# Antibody mutants against a bacterial DUF4258 domain-containing protein

Target, DUF4258 domain-containing protein: MVHRFTEHALRVLEERNILREWVELTIAEPDYEETKPDGTRHYIRSIEAYGSRYLRVVVNERSEPPKIVTVFFDRRVSRRSR

Starting antibody Fv, numbered sequentially along each chain: VH: QVQLQQSDAELVKPGASVKISCKASGYDFTSYMMHWAKQKPEQGLEWIGYINPEIDIIKYNEKFKGKATLTADKSSSTAYMQLNSLTSEDSAVYFCKRGSLNHWGQGTTLTVSS VL: DIQMTQSPASLSVSVGETVTITCRASENIYSYLAWYQQKQGKSPQLLVYAADILADGVPSRFSGSGSGTQYSLKINSLQSEDFGSYYCQHSYGGTRTFGGGTRLEIK

Computed backbone of the complex, before any changes:
Amino acid sequence: MVHRFTEHALRVLEERNILREWVELTIAEPDYEETKPDGTRHYIRSIEAYGSRYLRVVVNERSEPPKIVTVFFDRRVSRRSR
Amino acid sequence: QVQLQQSDAELVKPGASVKISCKASGYDFTSYMMHWAKQKPEQGLEWIGYINPEIDIIKYNEKFKGKATLTADKSSSTAYMQLNSLTSEDSAVYFCKRGSLNHWGQGTTLTVSS
Amino acid sequence: DIQMTQSPASLSVSVGETVTITCRASENIYSYLAWYQQKQGKSPQLLVYAADILADGVPSRFSGSGSGTQYSLKINSLQSEDFGSYYCQHSYGGTRTFGGGTRLEIK
């Protein structure tokens, strides 16, 4: 699990108090998911324990093993342009 | 309380088409993908695909391309799955599922019989 | 397509016993693996995700393990409410495939 994160992503988890379990649950059971033009996979899930805000998890699935590149709460997901 | 209410059981003849509905309530329908799965009593679960109901982005399991067509109607908060060219192999229970685990429809039994 | 081979297909056990169910993927799925429990007439419920993380509210007698192509679900000290069907599912690469399922029957 830990070896799956970039150093940047690990720092973001610590600095923002994002639980690793939220990140893994978002990947496993996303509310929705998409592939971006740069080839990264984006997984999005509402986190009930954090005010039902939407967590976006960005994964480079072209690397072996796949790596979680960044994680953040995406305020724009609750808007119509999602 | 999230609810996914599926249409009633269907008995149809081979070669026909059927459209199964999944009406959502208790949440913002366009904020979650809708998944569909097939379950035969002795063969377990198969994932069919999902639809993003906001912008109609769809992904299919390759096995079901050409068999299943997923659509969504935002105004009625209803997702649909149409199954074409039915055979006895399509007899199963079909579930809709919101993008999180604990929100499944009750299932729709499809029986394809000559 | 990634195939999931689940075993055993069924198992008859007594309360208090320990059960292990296994899944093999046809190729590396990098721990993109979940375990589900389905009671008869009900929808599946998540038990384990990311191969080894327990879902909220799942008793600690359940545990997942594995990596690469080999994964297991273990139930220690089986309880009467644990009977039902169990499925693994991979989600690697944006597609999903379930294992064939294991029916757990109480002896």

All structures and binding effects here are predictions drawn from modelled interfaces, not measurements.

## Mutant 1

Could heavy-chain Ser100Gly with light-chain Tyr92Phe/Gly93Leu cost the antibody some of its predicted grip?

Prediction: No, the grip tightens greatly, and this mutant becomes the baseline.

In heavy-chain CDR3, Ser100 only grazes the target, whereas Gly100 makes a backbone-to-backbone hydrogen bond with target Pro30, perhaps because glycine lets the loop approach closely. In light-chain CDR3, Phe92 keeps the packing against target Pro66 and adds Glu61. Leu93 also packs against Glu61, which Gly93 hardly reached, and hydrogen-bonds to it through the backbone. The three swaps share the credit.

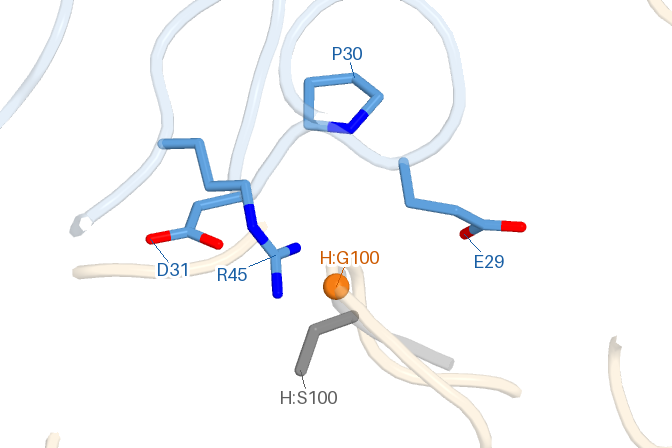
Heavy-chain Ser100Gly near target Glu29, Pro30, Asp31 and Arg45, with old side chains gray, new ones orange and target residues blue. These views use one predicted model apiece and draw its polar contacts as dashes; only those that persist from model to model count as bonds in the text.

## Mutant 2

Imagine the baseline changed only by heavy-chain Lys97Asn/Gly99His. How would its modelled affinity compare?

Prediction: Much lower.

Lys97 forms a salt bridge with target Glu29, which neutral asparagine cannot reproduce. Histidine adds bulk where Gly99 skims target Pro30 and Asp31. The mutant has no reliable placement on the target, so lost charge and crowding are only possible causes.

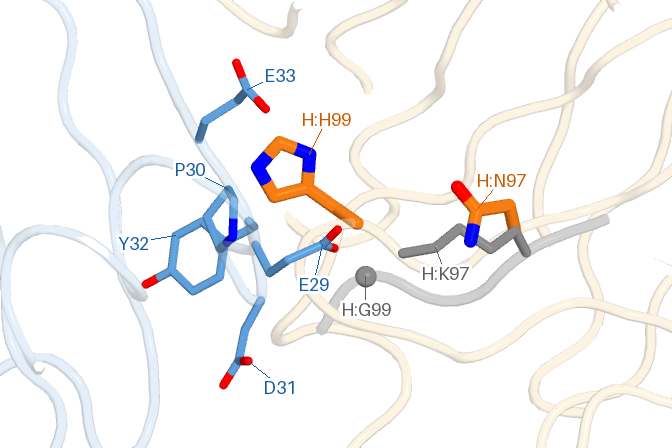
Heavy-chain Lys97Asn/Gly99His overlaid on the baseline pose, near target Glu29, Pro30 and Asp31.

## Mutant 3

What does heavy-chain Gly100Ser with light-chain Tyr30Leu/Gly94Arg do to predicted affinity?

Prediction: It lowers it sharply.

Light-chain Tyr30, in CDR1, lies against target Val2, Glu64, Pro65 and Pro66 and hydrogen-bonds to Glu64. Leucine has neither its ring nor its hydroxyl. Arg94 brings positive charge near target Arg41, and Ser100 may disturb the backbone bond to Pro30. No dependable pose emerges to test these ideas.

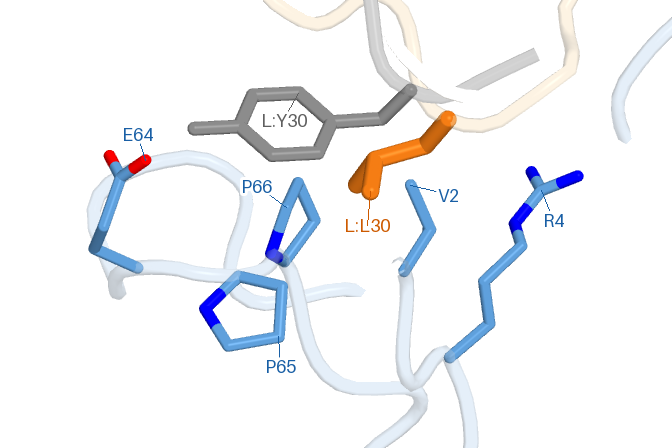
Light-chain Tyr30Leu overlaid on the baseline pose, near target Val2, Glu64, Pro65 and Pro66.

## Mutant 4

Does heavy-chain Gly100Val with light-chain Tyr32Val make for a weaker predicted binder?

Prediction: Yes, far weaker.

Light-chain Tyr32 packs against target Arg4, Ile27 and Glu61 and hydrogen-bonds to Glu61. Valine is probably too short to fill that space, while at heavy-chain 100 its branching may hinder the approach to Pro30. The mutant's own contacts are uncertain.

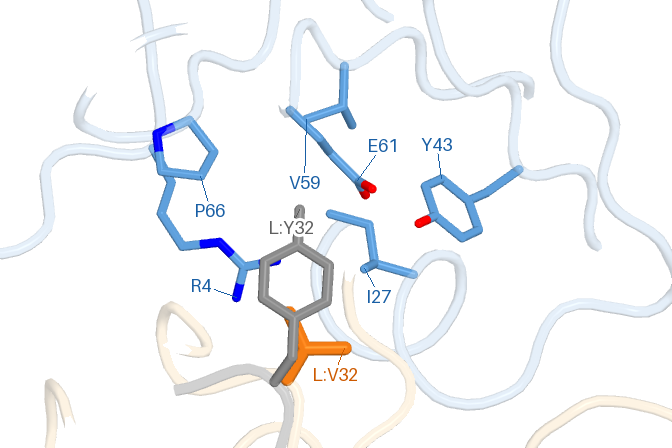
Light-chain Tyr32Val overlaid on the baseline pose, near target Arg4, Ile27 and Glu61.

## Mutant 5

Relative to the baseline, would heavy-chain Tyr32Gln with light-chain Tyr49Arg/Gly94Gln be expected to raise or lower binding?

Prediction: Lower it, by a lot.

Heavy-chain Gln32 still touches target Asp31. In the light-chain framework, Arg49 gives up tyrosine's packing on target Glu24 for a salt bridge to Glu29, and Gln94 gains a hydrogen bond to target Thr35. However, the pose shifts, breaking the links from heavy-chain Lys97 to Glu29 and from light-chain Tyr30 to Glu64. The new bonds seem to come at the expense of overall fit.

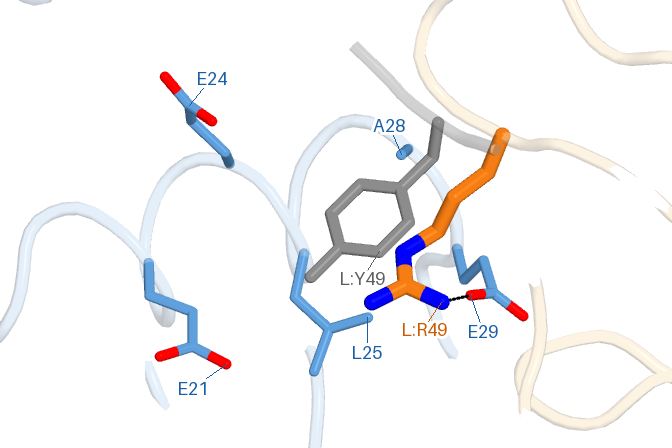
Light-chain Tyr49Arg near target Glu24, Leu25, Ala28 and Glu29.

## Mutant 6

Could heavy-chain Ile55Leu with light-chain Tyr30Leu/Ser91Lys loosen the modelled grip?

Prediction: Yes, considerably.

Leu30 retains only target Pro66 from tyrosine's broad footprint, and light-chain Phe92 and Ile53 lose packing on Pro66 and Glu24 respectively. These losses apparently outweigh the gains of Lys91, which bonds to target Glu29 and the Ala28 backbone where serine scarcely made contact. Heavy-chain Leu55 merely brushes target Glu34.

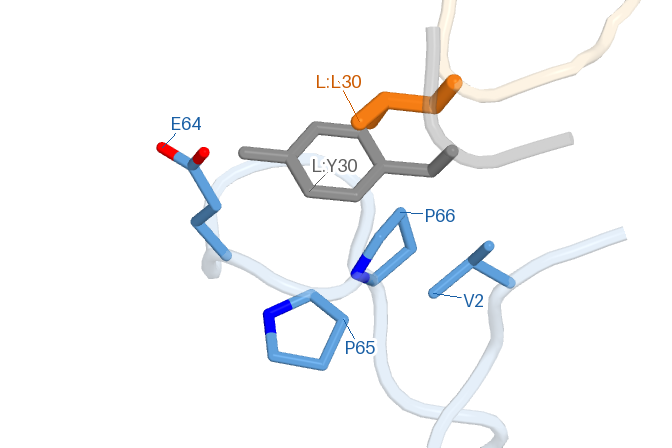
Light-chain Tyr30Leu near target Val2, Glu64, Pro65 and Pro66.

## Mutant 7

Picture the baseline with heavy-chain Tyr50His/Glu54Tyr and light-chain Arg96Asn. Where would its predicted affinity stand?

Prediction: Far below the baseline's.

Target Glu33 is held by packing from Tyr50 and a salt bridge from Arg96. This mutant shrinks the ring and removes the charge, and also discards the acidic Glu54 near target Arg80. Weakening the hold on Glu33 is a plausible cause, though no trustworthy pose confirms it.

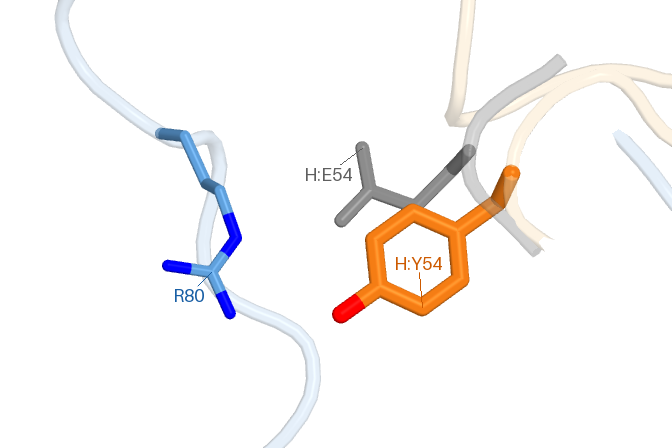
Heavy-chain Glu54Tyr overlaid on the baseline pose, near target Arg80.

## Mutant 8

How does heavy-chain Gly100Ile/Leu101Trp with light-chain Leu93Met affect computed affinity?

Prediction: It falls steeply.

Two bulky side chains enter the loop where Gly100 meets the target's Pro30 backbone and Leu101 skirts Arg45. Methionine also replaces the leucine resting on target Glu61. Crowding in the heavy-chain loop is a reasonable guess, but the mutant cannot be placed with confidence.

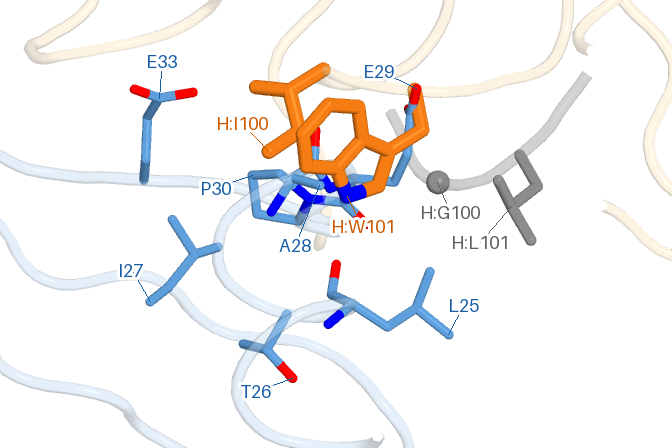
Heavy-chain Gly100Ile/Leu101Trp overlaid on the baseline pose, near target Ala28, Glu29 and Pro30.

## Mutant 9

Does heavy-chain Gly100Tyr/Leu101Trp weaken predicted binding?

Prediction: Yes, greatly.

Tyr100 packs against target Glu29 and Arg45 and hydrogen-bonds to Arg45, but glycine's backbone bond to Pro30 disappears. Trp101 finds no lasting contact. This suggests that a close-fitting loop matters more here than extra side-chain surface.

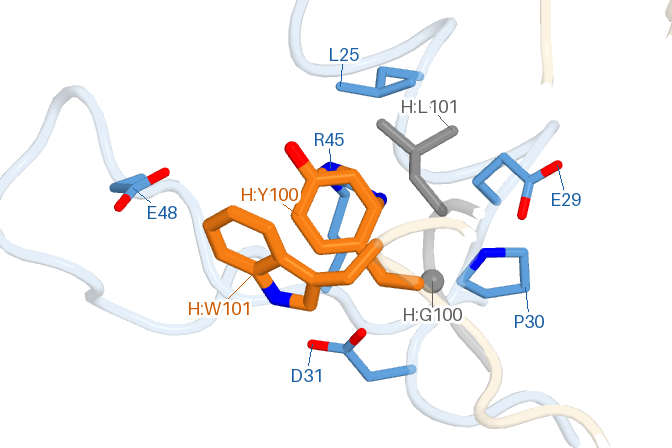
Heavy-chain Gly100Tyr/Leu101Trp near target Glu29, Pro30, Asp31 and Arg45.

## Mutant 10

Would heavy-chain Tyr32Val with light-chain Ser91Pro/Phe92Met be expected to bind better or worse than the baseline?

Prediction: Much worse.

Two rings go: heavy-chain Tyr32 from target Asp31, and Phe92 from target Glu61 and Pro66. Ser91 has little contact to lose, but proline restricts the backbone and could reshape light-chain CDR3. With no settled pose, these explanations remain tentative.

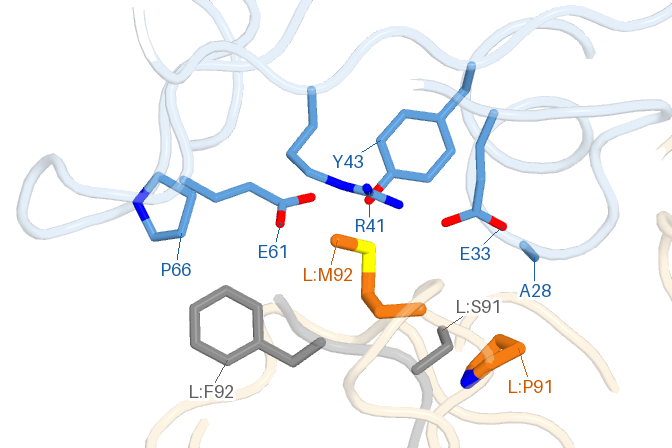
Light-chain Ser91Pro/Phe92Met overlaid on the baseline pose, near target Tyr43, Glu61 and Pro66.

## Mutant 11

Could heavy-chain Tyr50Trp with light-chain Tyr30Gln/Ser91Phe cost some predicted grip?

Prediction: Yes, a great deal.

Trp50 still packs against target Glu33, and Phe91 newly reaches Met1, Ile27 and Ala28. Gln30 preserves the hydrogen bond to target Glu64 and the contact with Pro66, but loses the packing on Val2, Glu64 and Pro65. Tyrosine's flat ring may therefore matter beyond its hydrogen bond, although the other swaps could also contribute.

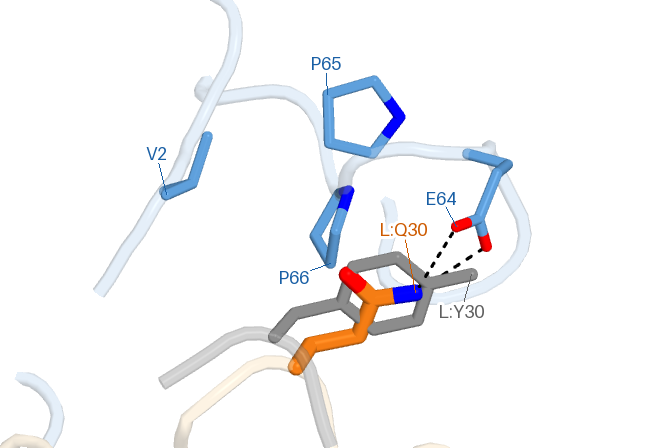
Light-chain Tyr30Gln near target Val2, Glu64, Pro65 and Pro66.

## Mutant 12

Imagine a version differing from the baseline only by heavy-chain Tyr32Phe/Lys97Met. How would its modelled affinity compare?

Prediction: Far lower.

Both swaps roughly preserve size while removing a polar group: the hydroxyl of the ring against target Asp31, and the charge paired with Glu29. This acidic stretch may prefer polar neighbours, but the mutant yields no credible pose to show it.

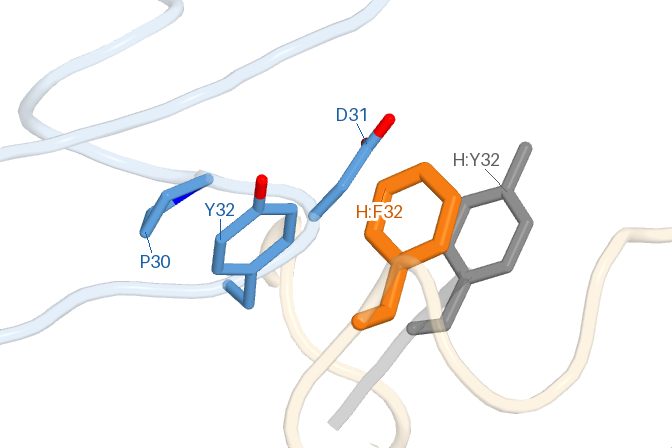
Heavy-chain Tyr32Phe overlaid on the baseline pose, near target Pro30, Asp31 and Tyr32.

## Mutant 13

What does heavy-chain Gly99Asn/Gly100Ser with light-chain Ile53Phe do to predicted affinity?

Prediction: Nothing meaningful, so the baseline stays.

Asn99 takes over hydrogen bonding to the target's Pro30 backbone, Ser100 bonds to Asp31 and Arg45, and Phe53 packs on Glu24 as isoleucine did. Heavy-chain Thr30 and Leu101 add backbone bonds to the target, while heavy-chain Lys97 loses its salt bridge and light-chain Tyr30 its bond to Glu64. Gains and losses appear to cancel, so small polar residues can fit this loop, and neither lost bond seems indispensable.

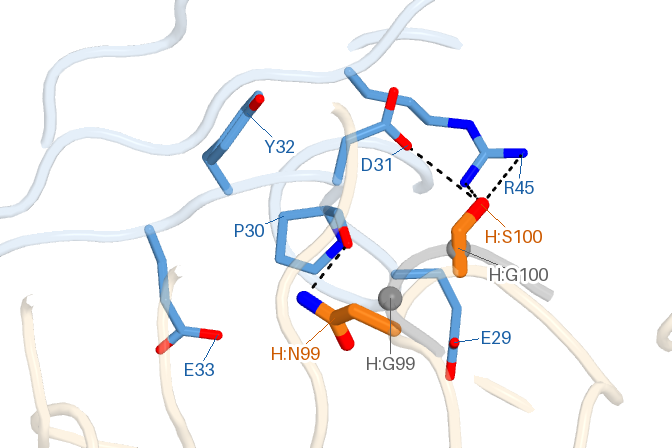
Heavy-chain Gly99Asn/Gly100Ser near target Glu29, Pro30, Asp31 and Arg45.

## Mutant 14

Does heavy-chain Ser31Phe with light-chain Gly94Tyr give a weaker binder in the model?

Prediction: Yes, much weaker.

Both original residues only graze the target. Phe31 now packs against target Tyr54 and Arg80, and Tyr94 against Arg41. The contacts do not explain the drop, though losing glycine's flexibility might strain light-chain CDR3.

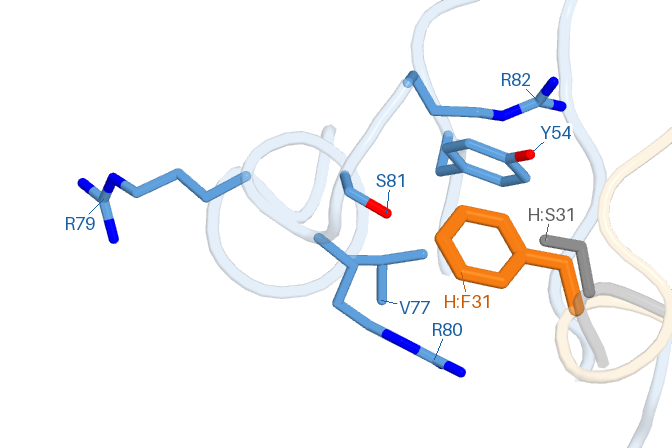
Heavy-chain Ser31Phe near target Tyr54 and Arg80.

## Mutant 15

Relative to the baseline, would light-chain Ile53Lys/Ser91Asn be expected to raise or lower binding?

Prediction: Raise it, and this mutant becomes the baseline.

In CDR2, Lys53 turns simple packing on target Glu24 into a salt bridge, a natural match for this acidic helix residue. Where Ser91 only brushed target Tyr43, Asn91 hydrogen-bonds to the Ile27 backbone. Its compact amide may fit better than the lysine, proline and phenylalanine tried earlier, but neither swap is tested alone.

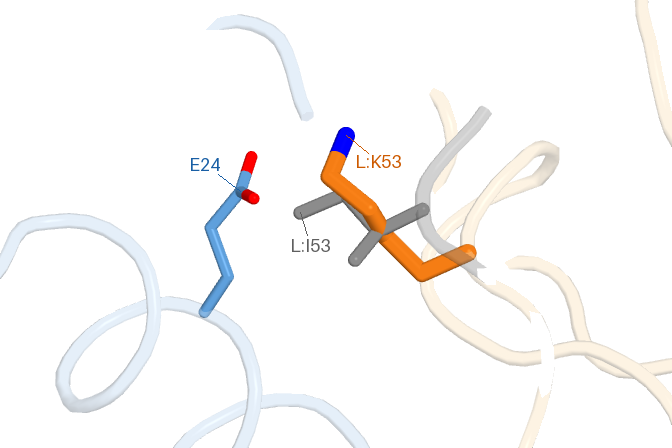
Light-chain Ile53Lys beside target Glu24.

## Mutant 16

Could heavy-chain Tyr50Gln with light-chain Phe92Val loosen the new baseline's predicted grip?

Prediction: Yes, severely.

Gln50 still packs on target Glu33 but lacks the hydrogen bond Tyr50 now makes to its backbone. Val92 no longer reaches target Glu61 or Pro66, and light-chain Tyr30 slips off Val2 and loses packing on Glu64. Phe92 may thus help position its neighbours as well as touch the target.

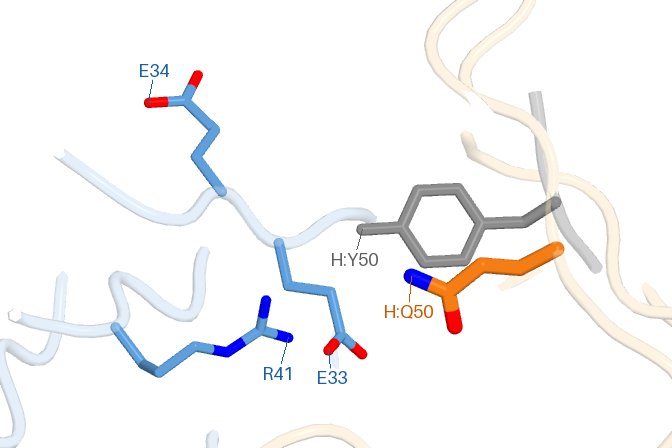
Heavy-chain Tyr50Gln near target Glu33, Glu34 and Arg41.

## Mutant 17

Suppose the baseline carries heavy-chain Thr30Asn and light-chain Tyr32Thr/Leu93Met. How would its computed affinity compare?

Prediction: Much lower.

Light-chain Tyr32 packs against target Met1, His3, Ile27 and Glu61, hydrogen-bonding to His3 and Glu61. Threonine hardly reaches His3, and nearby light-chain contacts with target Met1 and Val2 fall away. Met93 keeps Glu61 but loses Arg62, while heavy-chain 30 has no steady contact either way. The missing tyrosine is the likeliest cause.

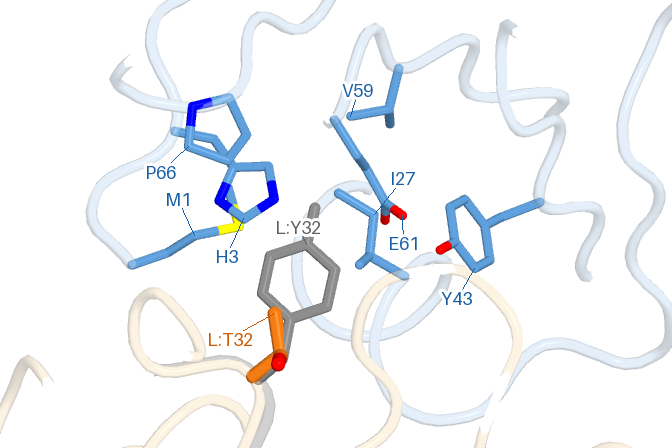
Light-chain Tyr32Thr near target Met1, His3, Ile27 and Glu61.

## Mutant 18

What does heavy-chain Tyr50Glu/Gly100Gln with light-chain Leu93Glu do to predicted affinity?

Prediction: It lowers it drastically.

Glutamates replace the residues that pack against target Glu33 and Glu61, inviting repulsion between like charges. Gln100 also adds bulk at the backbone contact with Pro30. No convincing pose forms, so these causes are inferred.

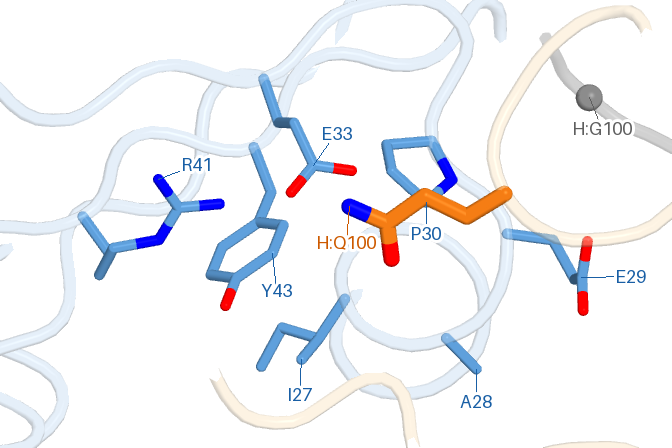
Heavy-chain Gly100Gln overlaid on the baseline pose, near target Ala28, Glu29 and Pro30.

## The resulting design

Mutant 15 is the best overall, combining heavy-chain Ser100Gly with light-chain Ile53Lys/Ser91Asn/Tyr92Phe/Gly93Leu. It has a confidently modelled interface and is predicted to bind far better than the starting antibody.

Final sequence: VH: QVQLQQSDAELVKPGASVKISCKASGYDFTSYMMHWAKQKPEQGLEWIGYINPEIDIIKYNEKFKGKATLTADKSSSTAYMQLNSLTSEDSAVYFCKRGGLNHWGQGTTLTVSS VL: DIQMTQSPASLSVSVGETVTITCRASENIYSYLAWYQQKQGKSPQLLVYAADKLADGVPSRFSGSGSGTQYSLKINSLQSEDFGSYYCQHNFLGTRTFGGGTRLEIK

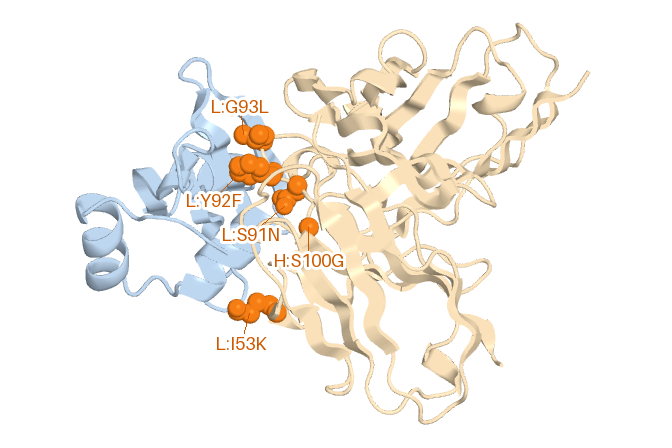
The final complex, with the target pale blue, the antibody pale orange and side chains that differ from the start as orange spheres.

## What this target wants

The predictions favor aromatic rings at light-chain Tyr30, Tyr32 and Phe92, covering the target's N-terminus, Ile27 and the Glu61 to Pro66 stretch, with Leu93 against Glu61 and Arg62. Light-chain Tyr49 rests on target Leu25 and Ala28, and heavy-chain Tyr32 and Tyr50 on Asp31 and Glu33.

They favor positive partners for target Glu24 and Glu33, supplied by light-chain Lys53 and Arg96. Heavy-chain Lys97 is worth keeping too, although its salt bridge is absent from the final model. The target's backbone offers further anchors: Ile27 for the compact amide of light-chain Asn91, Pro30 for heavy-chain Gly100, and Asp31 for the backbone of heavy-chain Met33.

They disfavor shrinking the aromatic residues, adding bulk at heavy-chain 100 and 101 or light-chain 94, and placing acids opposite target glutamates. Every mutant combines swaps, so these preferences for individual positions are inferences. Throughout, the predictions favor new contacts that leave the existing fit intact.